Interviewer: The target is a polymerase beta nucleotidyltransferase domain-containing protein from Archaea.

Target sequence: MSQINYNIFQELEKQDNHIRGLAKALRTNQTTIARKATELEKQNILDYREEGRNKVYFIRKSLESHEYRKIVELYKILEIIKKYPRLRQIIEKVQANEEINLALIFGSYAKMSIDKDSDIDLYLETENKEIKKLIEFSDSKLSIKIGKFDKEMPLIKEIIKSHIIIKGVDRYFELVH

Starting binder: GFADWSDEELEDFLDYMLVDAVKYGDEELIGAIERVYPMVGAAEPAEVAAAVEEAFQLYQRRRRARARRRQ

Structure prediction before any mutation:
Amino acid sequence: MSQINYNIFQELEKQDNHIRGLAKALRTNQTTIARKATELEKQNILDYREEGRNKVYFIRKSLESHEYRKIVELYKILEIIKKYPRLRQIIEKVQANEEINLALIFGSYAKMSIDKDSDIDLYLETENKEIKKLIEFSDSKLSIKIGKFDKEMPLIKEIIKSHIIIKGVDRYFELVH
Amino acid sequence: GFADWSDEELEDFLDYMLVDAVKYGDEELIGAIERVYPMVGAAEPAEVAAAVEEAFQLYQRRRRARARRRQ
């Protein structure tokens, strides 16, 4: 299930760009990008500015873009399960646990750049440290970090840069502003 | 004219017209612009310039038509 509009949004989260740059990044043609970017503009999700002869798209600061960002995070769950089906049971177990407030996949799995020896890096926000054992039992590749979501910590800065939110999307955005 | 423009400048201009054409749902203009992209960097400069000029003239006619409807 490929949704080019979500992928356009993801690219613009990295940097502002024009239709040719987006077409190259997503390996598609300018017309496809132009149609989807215009749809997102009409939905108040994107806007553009003129730089020379280019229309440079960016994510508009709006209610619609804020909500769309949450949708894109949920879509990333579908992408990672499609690519790494073993994650389905892990994600289900995490989502079902009411003591977990926030859960993020980070590291090589979040970047979709794993090798055979890659650990599944998972951050949990929870008051119950015993949850680490419970969840790690389900898959030997799991490497779980439990701790305070402190934006000054190097681990949390890494997670903010590259992650997949598998539980607590509203809480995540409250924590990062 | 367009014969002096670099490939990048020509593509930027085509992109500019394309976004506008898409905004207004102008499928004929979109098609006209799309036919020029593969020529950039591949066809003779004079041939590319003529094709870009033709697309630009259609683009201008459509802009004039839209402006007239507002009056």
């Amino acid at each position: 299930m490929s949704q080019i509009n979500y992928n356009i949004f993801q690219e613009l989260e990295k940097q502002d760009n024009h239709i040719r740059g987006l077409a190259k990044a997503l390996r598609t043609n300018q017309t496809t990008i132009a149609r989807k970017a215009t749809e997102l503009e009409k939905q108040n999700i994107l806007d553009y500015r003129e730089e020379g002869r280019n229309k440079v798209y960016f994510i508009r600061k709006s209610l619609e873009s804020h909500e769309y960002r949450k949708i894109v995070e949920l879509y990333k769950i579908l992408e990672i399960i499609k690519k790494y089906p073993r994650l389905r049971q892990i994600i289900e177990k995490v989502q079902a646990n009411e003591e977990i407030n926030l859960a993020l996949i980070f590291g090589s799995y979040a970047k979709m750049s794993i090798d055979k020896d890659s650990d599944i890096d998972l951050y949990l926000e929870t008051e119950n440290k015993e949850i680490k054992k419970l969840i790690e039992f389900s898959d030997s590749k799991l490497s779980i970090k439990i701790g305070k979501f402190d934006k000054e910590m190097p681990l949390i800065k890494e997670i903010i840069k590259s992650h997949i939110i598998i539980k607590g999307v509203d809480r995540y955005f409250e924590l990062v502003h | 004219g367009f014969a002096d423009w670099s490939d990048e400048e020509l593509e930027d201009f085509l992109d500019y017209m394309l976004v506008d054409a898409v905004k207004y749902g102008d499928e004929e203009l979109i098609g006209a612009i799309e036919r020029v992209y593969p020529m950039v960097g591949a066809a003779e400069p004079a041939e590319v310039a003529a094709a870009v000029e033709e697309a630009f003239q259609l683009y201008q006619r459509r802009r004039r038509a839209r402006a007239r409807r507002r009056q």

Designer: All structures and binding changes here are computed predictions, not laboratory measurements.

Interviewer: The first trial changes the binder's Glu8 to Ile and Ile30 to Met. Glu8 grazes the target's Arg20, and Ile30 its Thr31 and Arg35. Does binding improve, suffer or hold?

Designer: It likely suffers. Ile8 still grazes Arg20, and Met30 only Arg35. The binder's Asp15 trades its Arg20 salt bridge for a hydrogen bond to that residue's backbone. Removing negative charge near an arginine may hurt, but neither replacement is tested alone.

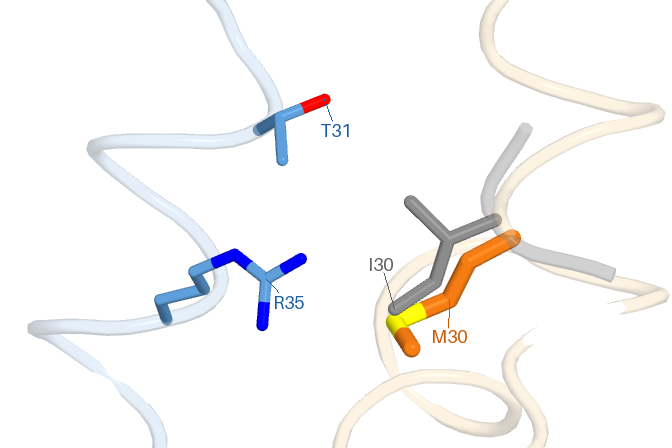
Ile30 to Met beside the target's Thr31 and Arg35, with the old side chain gray, the new one orange and target residues blue. Throughout, dashed lines are the polar contacts of just the one model drawn; only those that persist from model to model count as bonds in the text.

Interviewer: Next come Glu11 to Asp and Tyr16 to Phe, where the binder rests against the target's Arg20 and Lys55, respectively. Does it attach better?

Designer: No, it is predicted to attach less well. Both contacts persist, so they don't explain the drop. Aspartate's shorter reach or the missing tyrosine hydroxyl could matter.

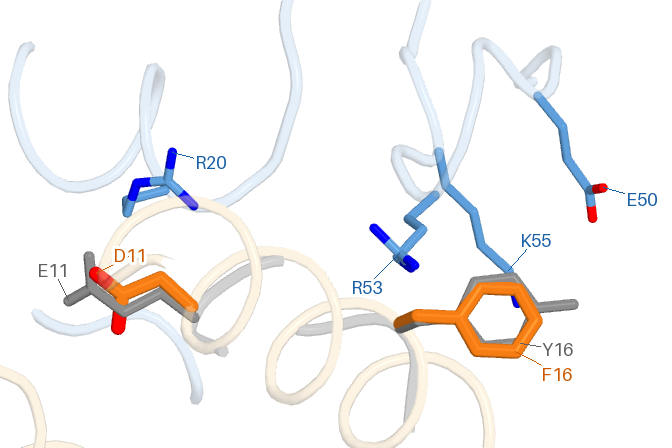
Glu11 to Asp and Tyr16 to Phe, with the target's Arg20, Glu50, Arg53 and Lys55.

Interviewer: The binder's Val22 nestles against the target's Ala34, Arg35 and Thr38, while Ile30 brushes Thr31 and Arg35. What is the impact of Val22 to Glu with Ile30 to Leu?

Designer: Negligible, most likely, so the baseline stays. Glu22 keeps valine's neighbours, and Leu30 makes no lasting contact. The binder's Asp12 gains contacts with the target's His18 and Asn54, perhaps offsetting lost salt bridges to Arg20 and Arg35.

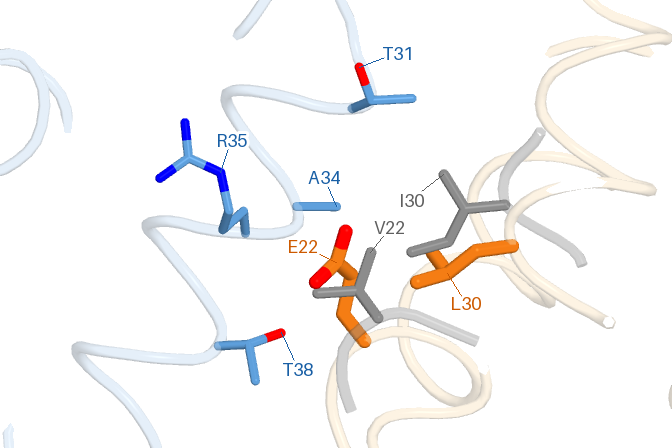
Val22 to Glu and Ile30 to Leu, with the target's Thr31, Ala34, Arg35 and Thr38.

Interviewer: The binder's Asp15 touches the target's Ile19 and forms a salt bridge with Arg20. Estimate what Asp15 to Lys does to binding.

Designer: It likely impairs it severely, and no reliable bound arrangement emerges. A long, positive side chain beside Arg20 plausibly turns attraction into repulsion.

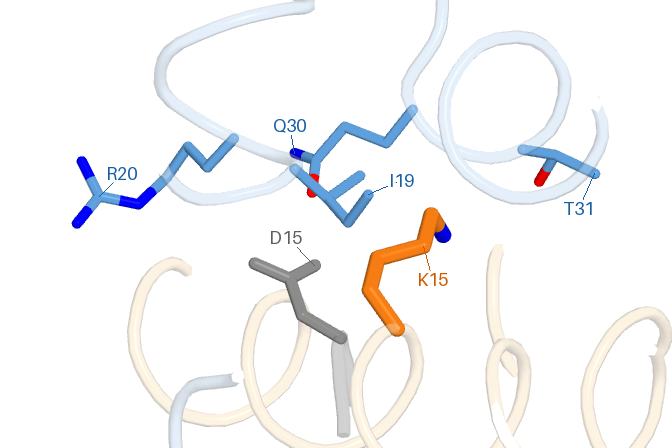
Asp15 to Lys, with the target's Ile19, Arg20, Gln30 and Thr31.

Interviewer: Does the binder attach better with Asp15 to Asn, at that same spot by the target's Ile19 and Arg20?

Designer: Yes, it is predicted to, and this becomes the baseline. Asn15 keeps the Ile19 contact and gives up the salt bridge. The binder's Glu8 now pairs with Arg20, and Glu11 hydrogen-bonds to the target's Gln30. A small, neutral side chain may sit more comfortably against hydrophobic Ile19 while other acids satisfy the arginine.

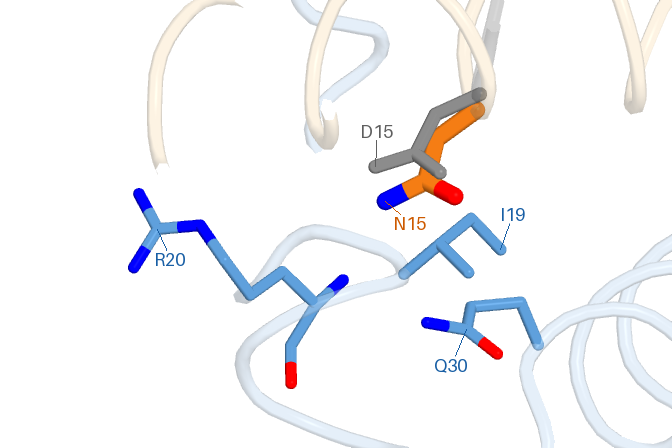
Asp15 to Asn, with the target's Ile19, Arg20 and Gln30.

Interviewer: The binder's Val19 lies against the target's Ile19 and Lys55, and Val22 against Ala34, Arg35 and Thr38. How would you describe the impact of Val19 to Leu with Val22 to Ala?

Designer: Strongly negative, most likely. Leu19 additionally reaches the target's Ala34 and Tyr57, but Ala22 retains only Ala34. The binder's Tyr16 loses contact with the target's Glu50 and Arg53, and its Asp20 loses a salt bridge to Lys55. Extra bulk in one place and a gap in the other may shift the helix.

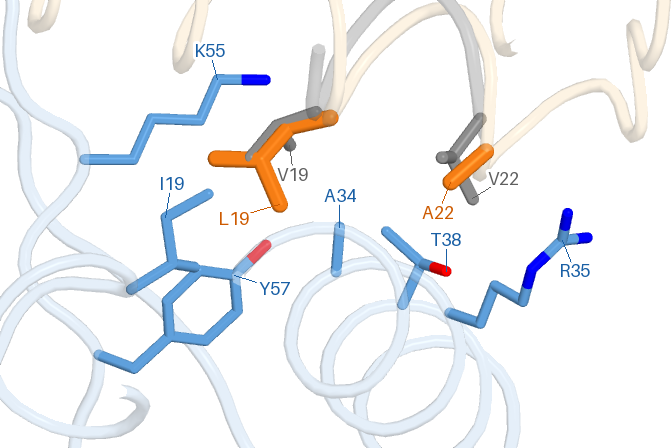
Val19 to Leu and Val22 to Ala, with the target's Ile19, Ala34, Arg35, Thr38, Lys55 and Tyr57.

Interviewer: The binder's Lys23 forms a salt bridge with the target's Glu41 and a hydrogen bond with Tyr48, while its Tyr37 leans on Gln30. Do Lys23 to His and Tyr37 to Gln help, harm or maintain binding?

Designer: They likely harm it. His23 instead meets the target's Lys42, including through a backbone hydrogen bond, and Gln37 only skims Gln30 and Thr31. Losing the charge pair, the broad aromatic ring or both could be responsible.

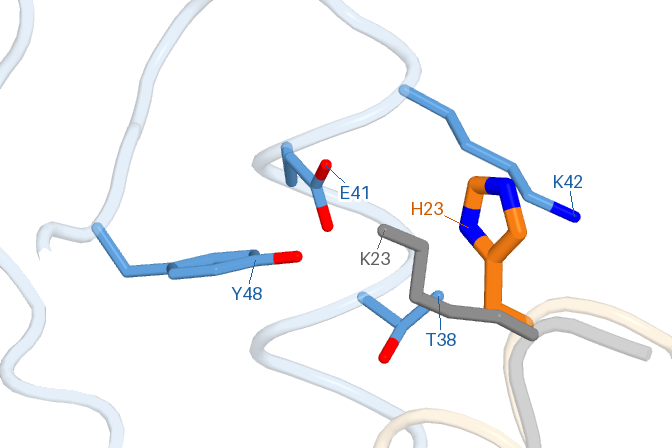
Lys23 to His, with the target's Thr38, Glu41, Lys42 and Tyr48.

Interviewer: The binder's Glu11 touches the target's Arg20 and hydrogen-bonds to Gln30, while Leu18 covers Gln30, Thr31 and Ala34. Is attachment better after Glu11 to Arg and Leu18 to Ile?

Designer: No, it is predicted to be far poorer, with no dependable placement on the target. Arg11 may repel Arg20, and isoleucine, branching closer to the backbone, may fit leucine's space badly.

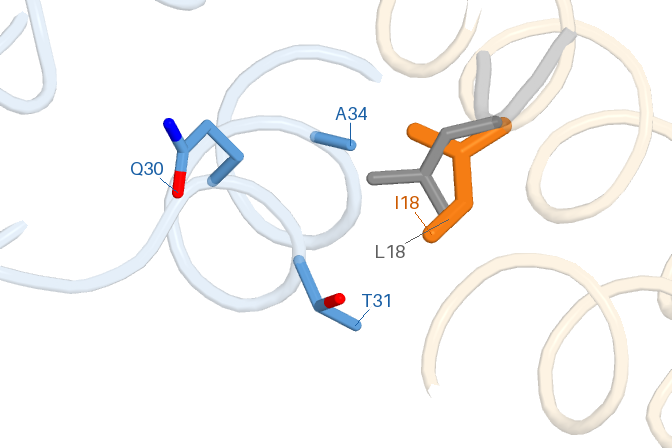
Leu18 to Ile, with the target's Gln30, Thr31 and Ala34.

Interviewer: The binder's own Arg35, in its second helix, has no regular contact with the target. What is the impact of Arg35 to Ala?

Designer: Negligible, most likely, and it isn't carried forward. Alanine makes no regular contact either, suggesting that this side chain contributes little to the interface.

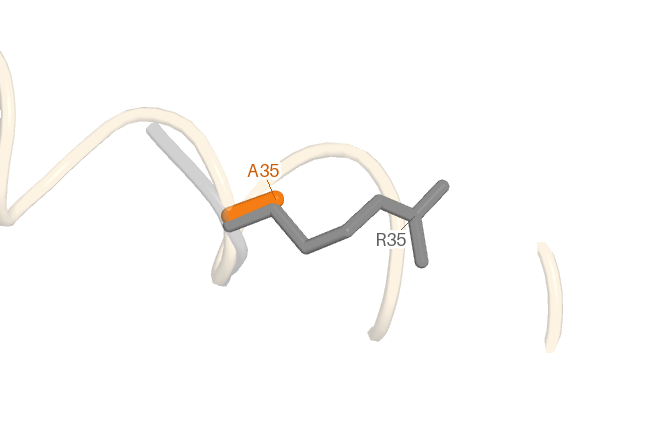
The binder's Arg35 to Ala, with no target residue close enough to draw.

Interviewer: Estimate the effect of Ala32 to Met and Ala55 to Pro. These sit in the binder's second and third helices, neither in steady contact with the target.

Designer: They likely improve binding, and both join the baseline. Neither new residue engages the target, so contacts don't explain the gain. Methionine might alter internal packing, or proline might bend its helix, but neither can be credited individually.

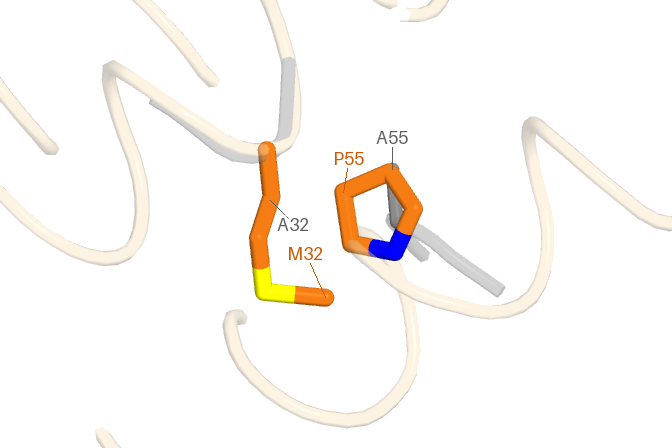
Ala32 to Met and Ala55 to Pro, with no target residue near enough to show.

Interviewer: Take Val19 to Met and Val22 to Trp, where the binder's valines meet the target's Ile19 and Lys55, and its Ala34, Arg35 and Thr38, respectively. Does it attach better?

Designer: No, far less well in the prediction, which yields no trustworthy complex. The larger side chains may crowd the interface. Both trials enlarging position 19 fare badly, though both also change position 22.

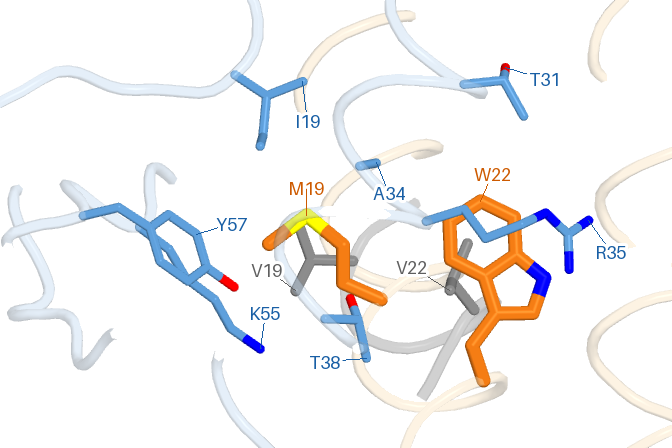
Val19 to Met and Val22 to Trp, with the target's Ile19, Ala34, Arg35, Thr38 and Lys55.

Interviewer: The binder's Asp12 forms a salt bridge with the target's Arg20 and a hydrogen bond with Asn54, while its Glu27 pairs with the target's Arg35. What impact do Asp12 to Asn and Glu27 to Ala have?

Designer: Very negative, most likely. Asn12 still touches Asn54 but makes neither bond, and Ala27 has no stable contact. Asparagine nearly matches aspartate's shape, so lost charge at one or both positions is the probable cause.

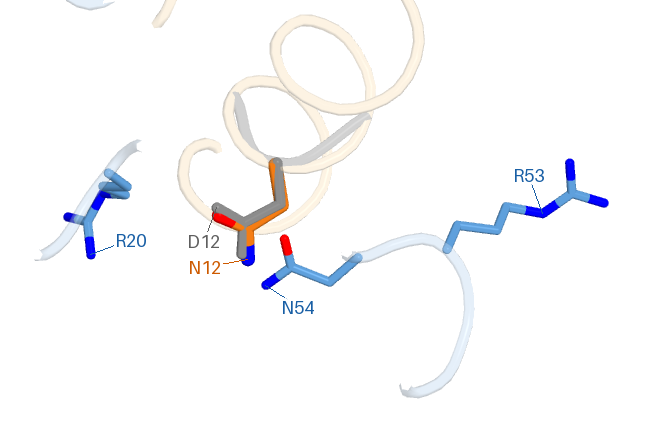
Asp12 to Asn, with the target's Arg20, Arg53 and Asn54.

Interviewer: Does Asp12 to Trp alone, at that link to the target's Arg20 and Asn54, strengthen, weaken or preserve binding?

Designer: It likely weakens it greatly, leaving the binder's position uncertain. This isolates position 12: a bulky, uncharged ring cannot supply the salt bridge and may not fit.

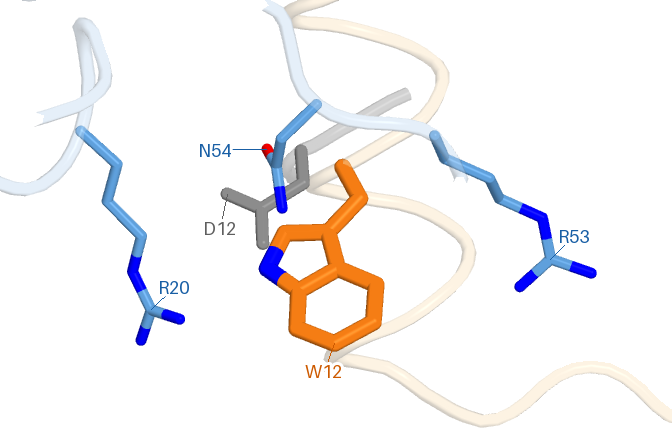
Asp12 to Trp, with the target's Arg20, Arg53 and Asn54.

Interviewer: What about Asp12 to Leu with Phe13 to Leu? Beside the aspartate's bonds to the target's Arg20 and Asn54, the binder's Phe13 lightly touches Arg53. Is attachment better?

Designer: No, it is expected to be much worse, without a convincing bound structure. Leucine is closer to aspartate in size but cannot make its polar bonds, which again points to chemistry. The change at position 13 may contribute too.

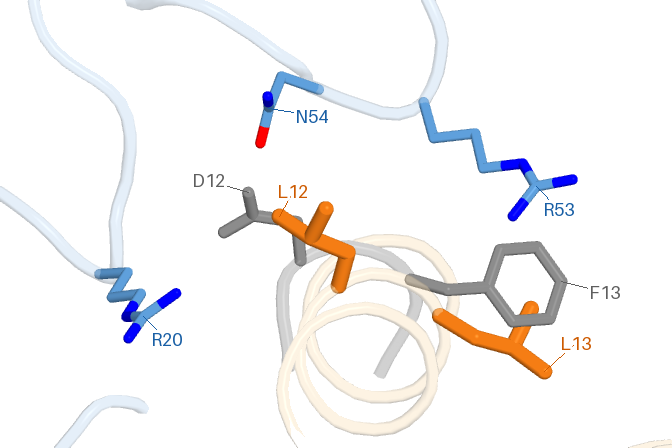
Asp12 to Leu and Phe13 to Leu, with the target's Arg20, Arg53 and Asn54.

Interviewer: And the impact of Asp12 to Tyr with Leu18 to Phe? The binder's Asp12 holds the target's Arg20 and Asn54, and Leu18 rests on Gln30 and Ala34.

Designer: Sharply negative, most likely, and no credible docking results. Tyrosine can hydrogen-bond but lacks the charge, like every replacement tried at position 12. Phe18 may add crowding.

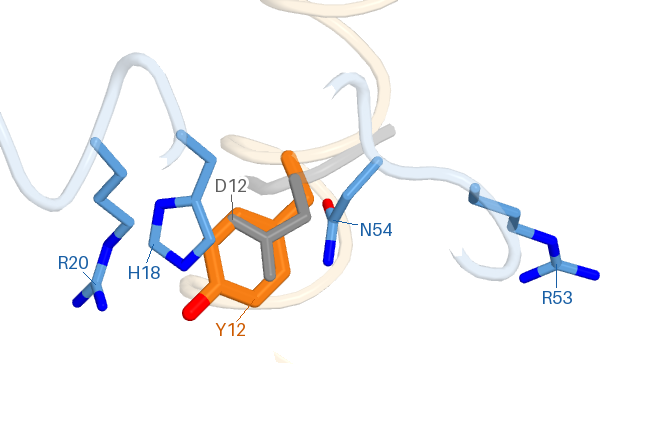
Asp12 to Tyr, with the target's His18, Arg20, Arg53 and Asn54.

Interviewer: Which design comes out best overall?

Designer: The one carrying Asp15 to Asn, Ala32 to Met and Ala55 to Pro. It is predicted to bind far better than the start, with a confidently modelled interface.

Its sequence: GFADWSDEELEDFLNYMLVDAVKYGDEELIGMIERVYPMVGAAEPAEVAAAVEEPFQLYQRRRRARARRRQ

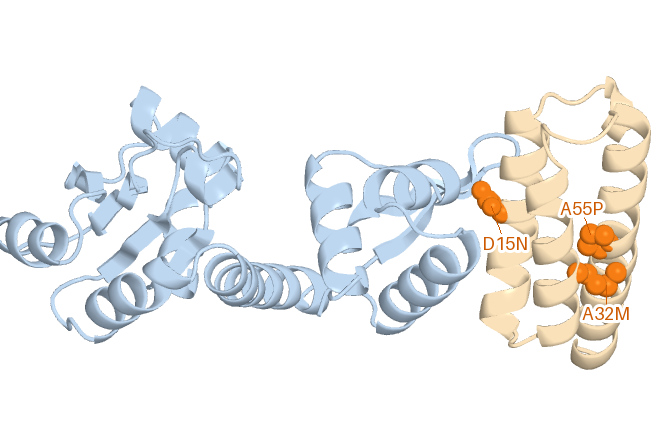
The whole final complex, with the target pale blue, the binder pale orange and the side chains that differ from the start as orange spheres.

Interviewer: What does this target want from a binder?

Designer: The predictions favor a first helix that surrounds the target's Arg20 with acids: above all Asp12, which also bonds to Asn54, supported by Glu8 and Glu11. Against the target's Ile19, they prefer small, neutral Asn at binder position 15.

They also favor modest hydrophobic side chains in the binder's Leu18, Val19 and Val22, covering the target's Ile19, Ala34 and Thr38, although glutamate appears tolerable at 22. Around these, the binder's Tyr16 hydrogen-bonds to the target's Glu50, Asp20 pairs with Lys55, Glu27 pairs with Arg35, Glu34 bonds to Thr31, and Tyr37 rests on Gln30.

They disfavor positive charge near the target's Arg20, removing the binder's Asp12 and, on the evidence of paired replacements only, extra bulk at binder positions 18, 19 and 22.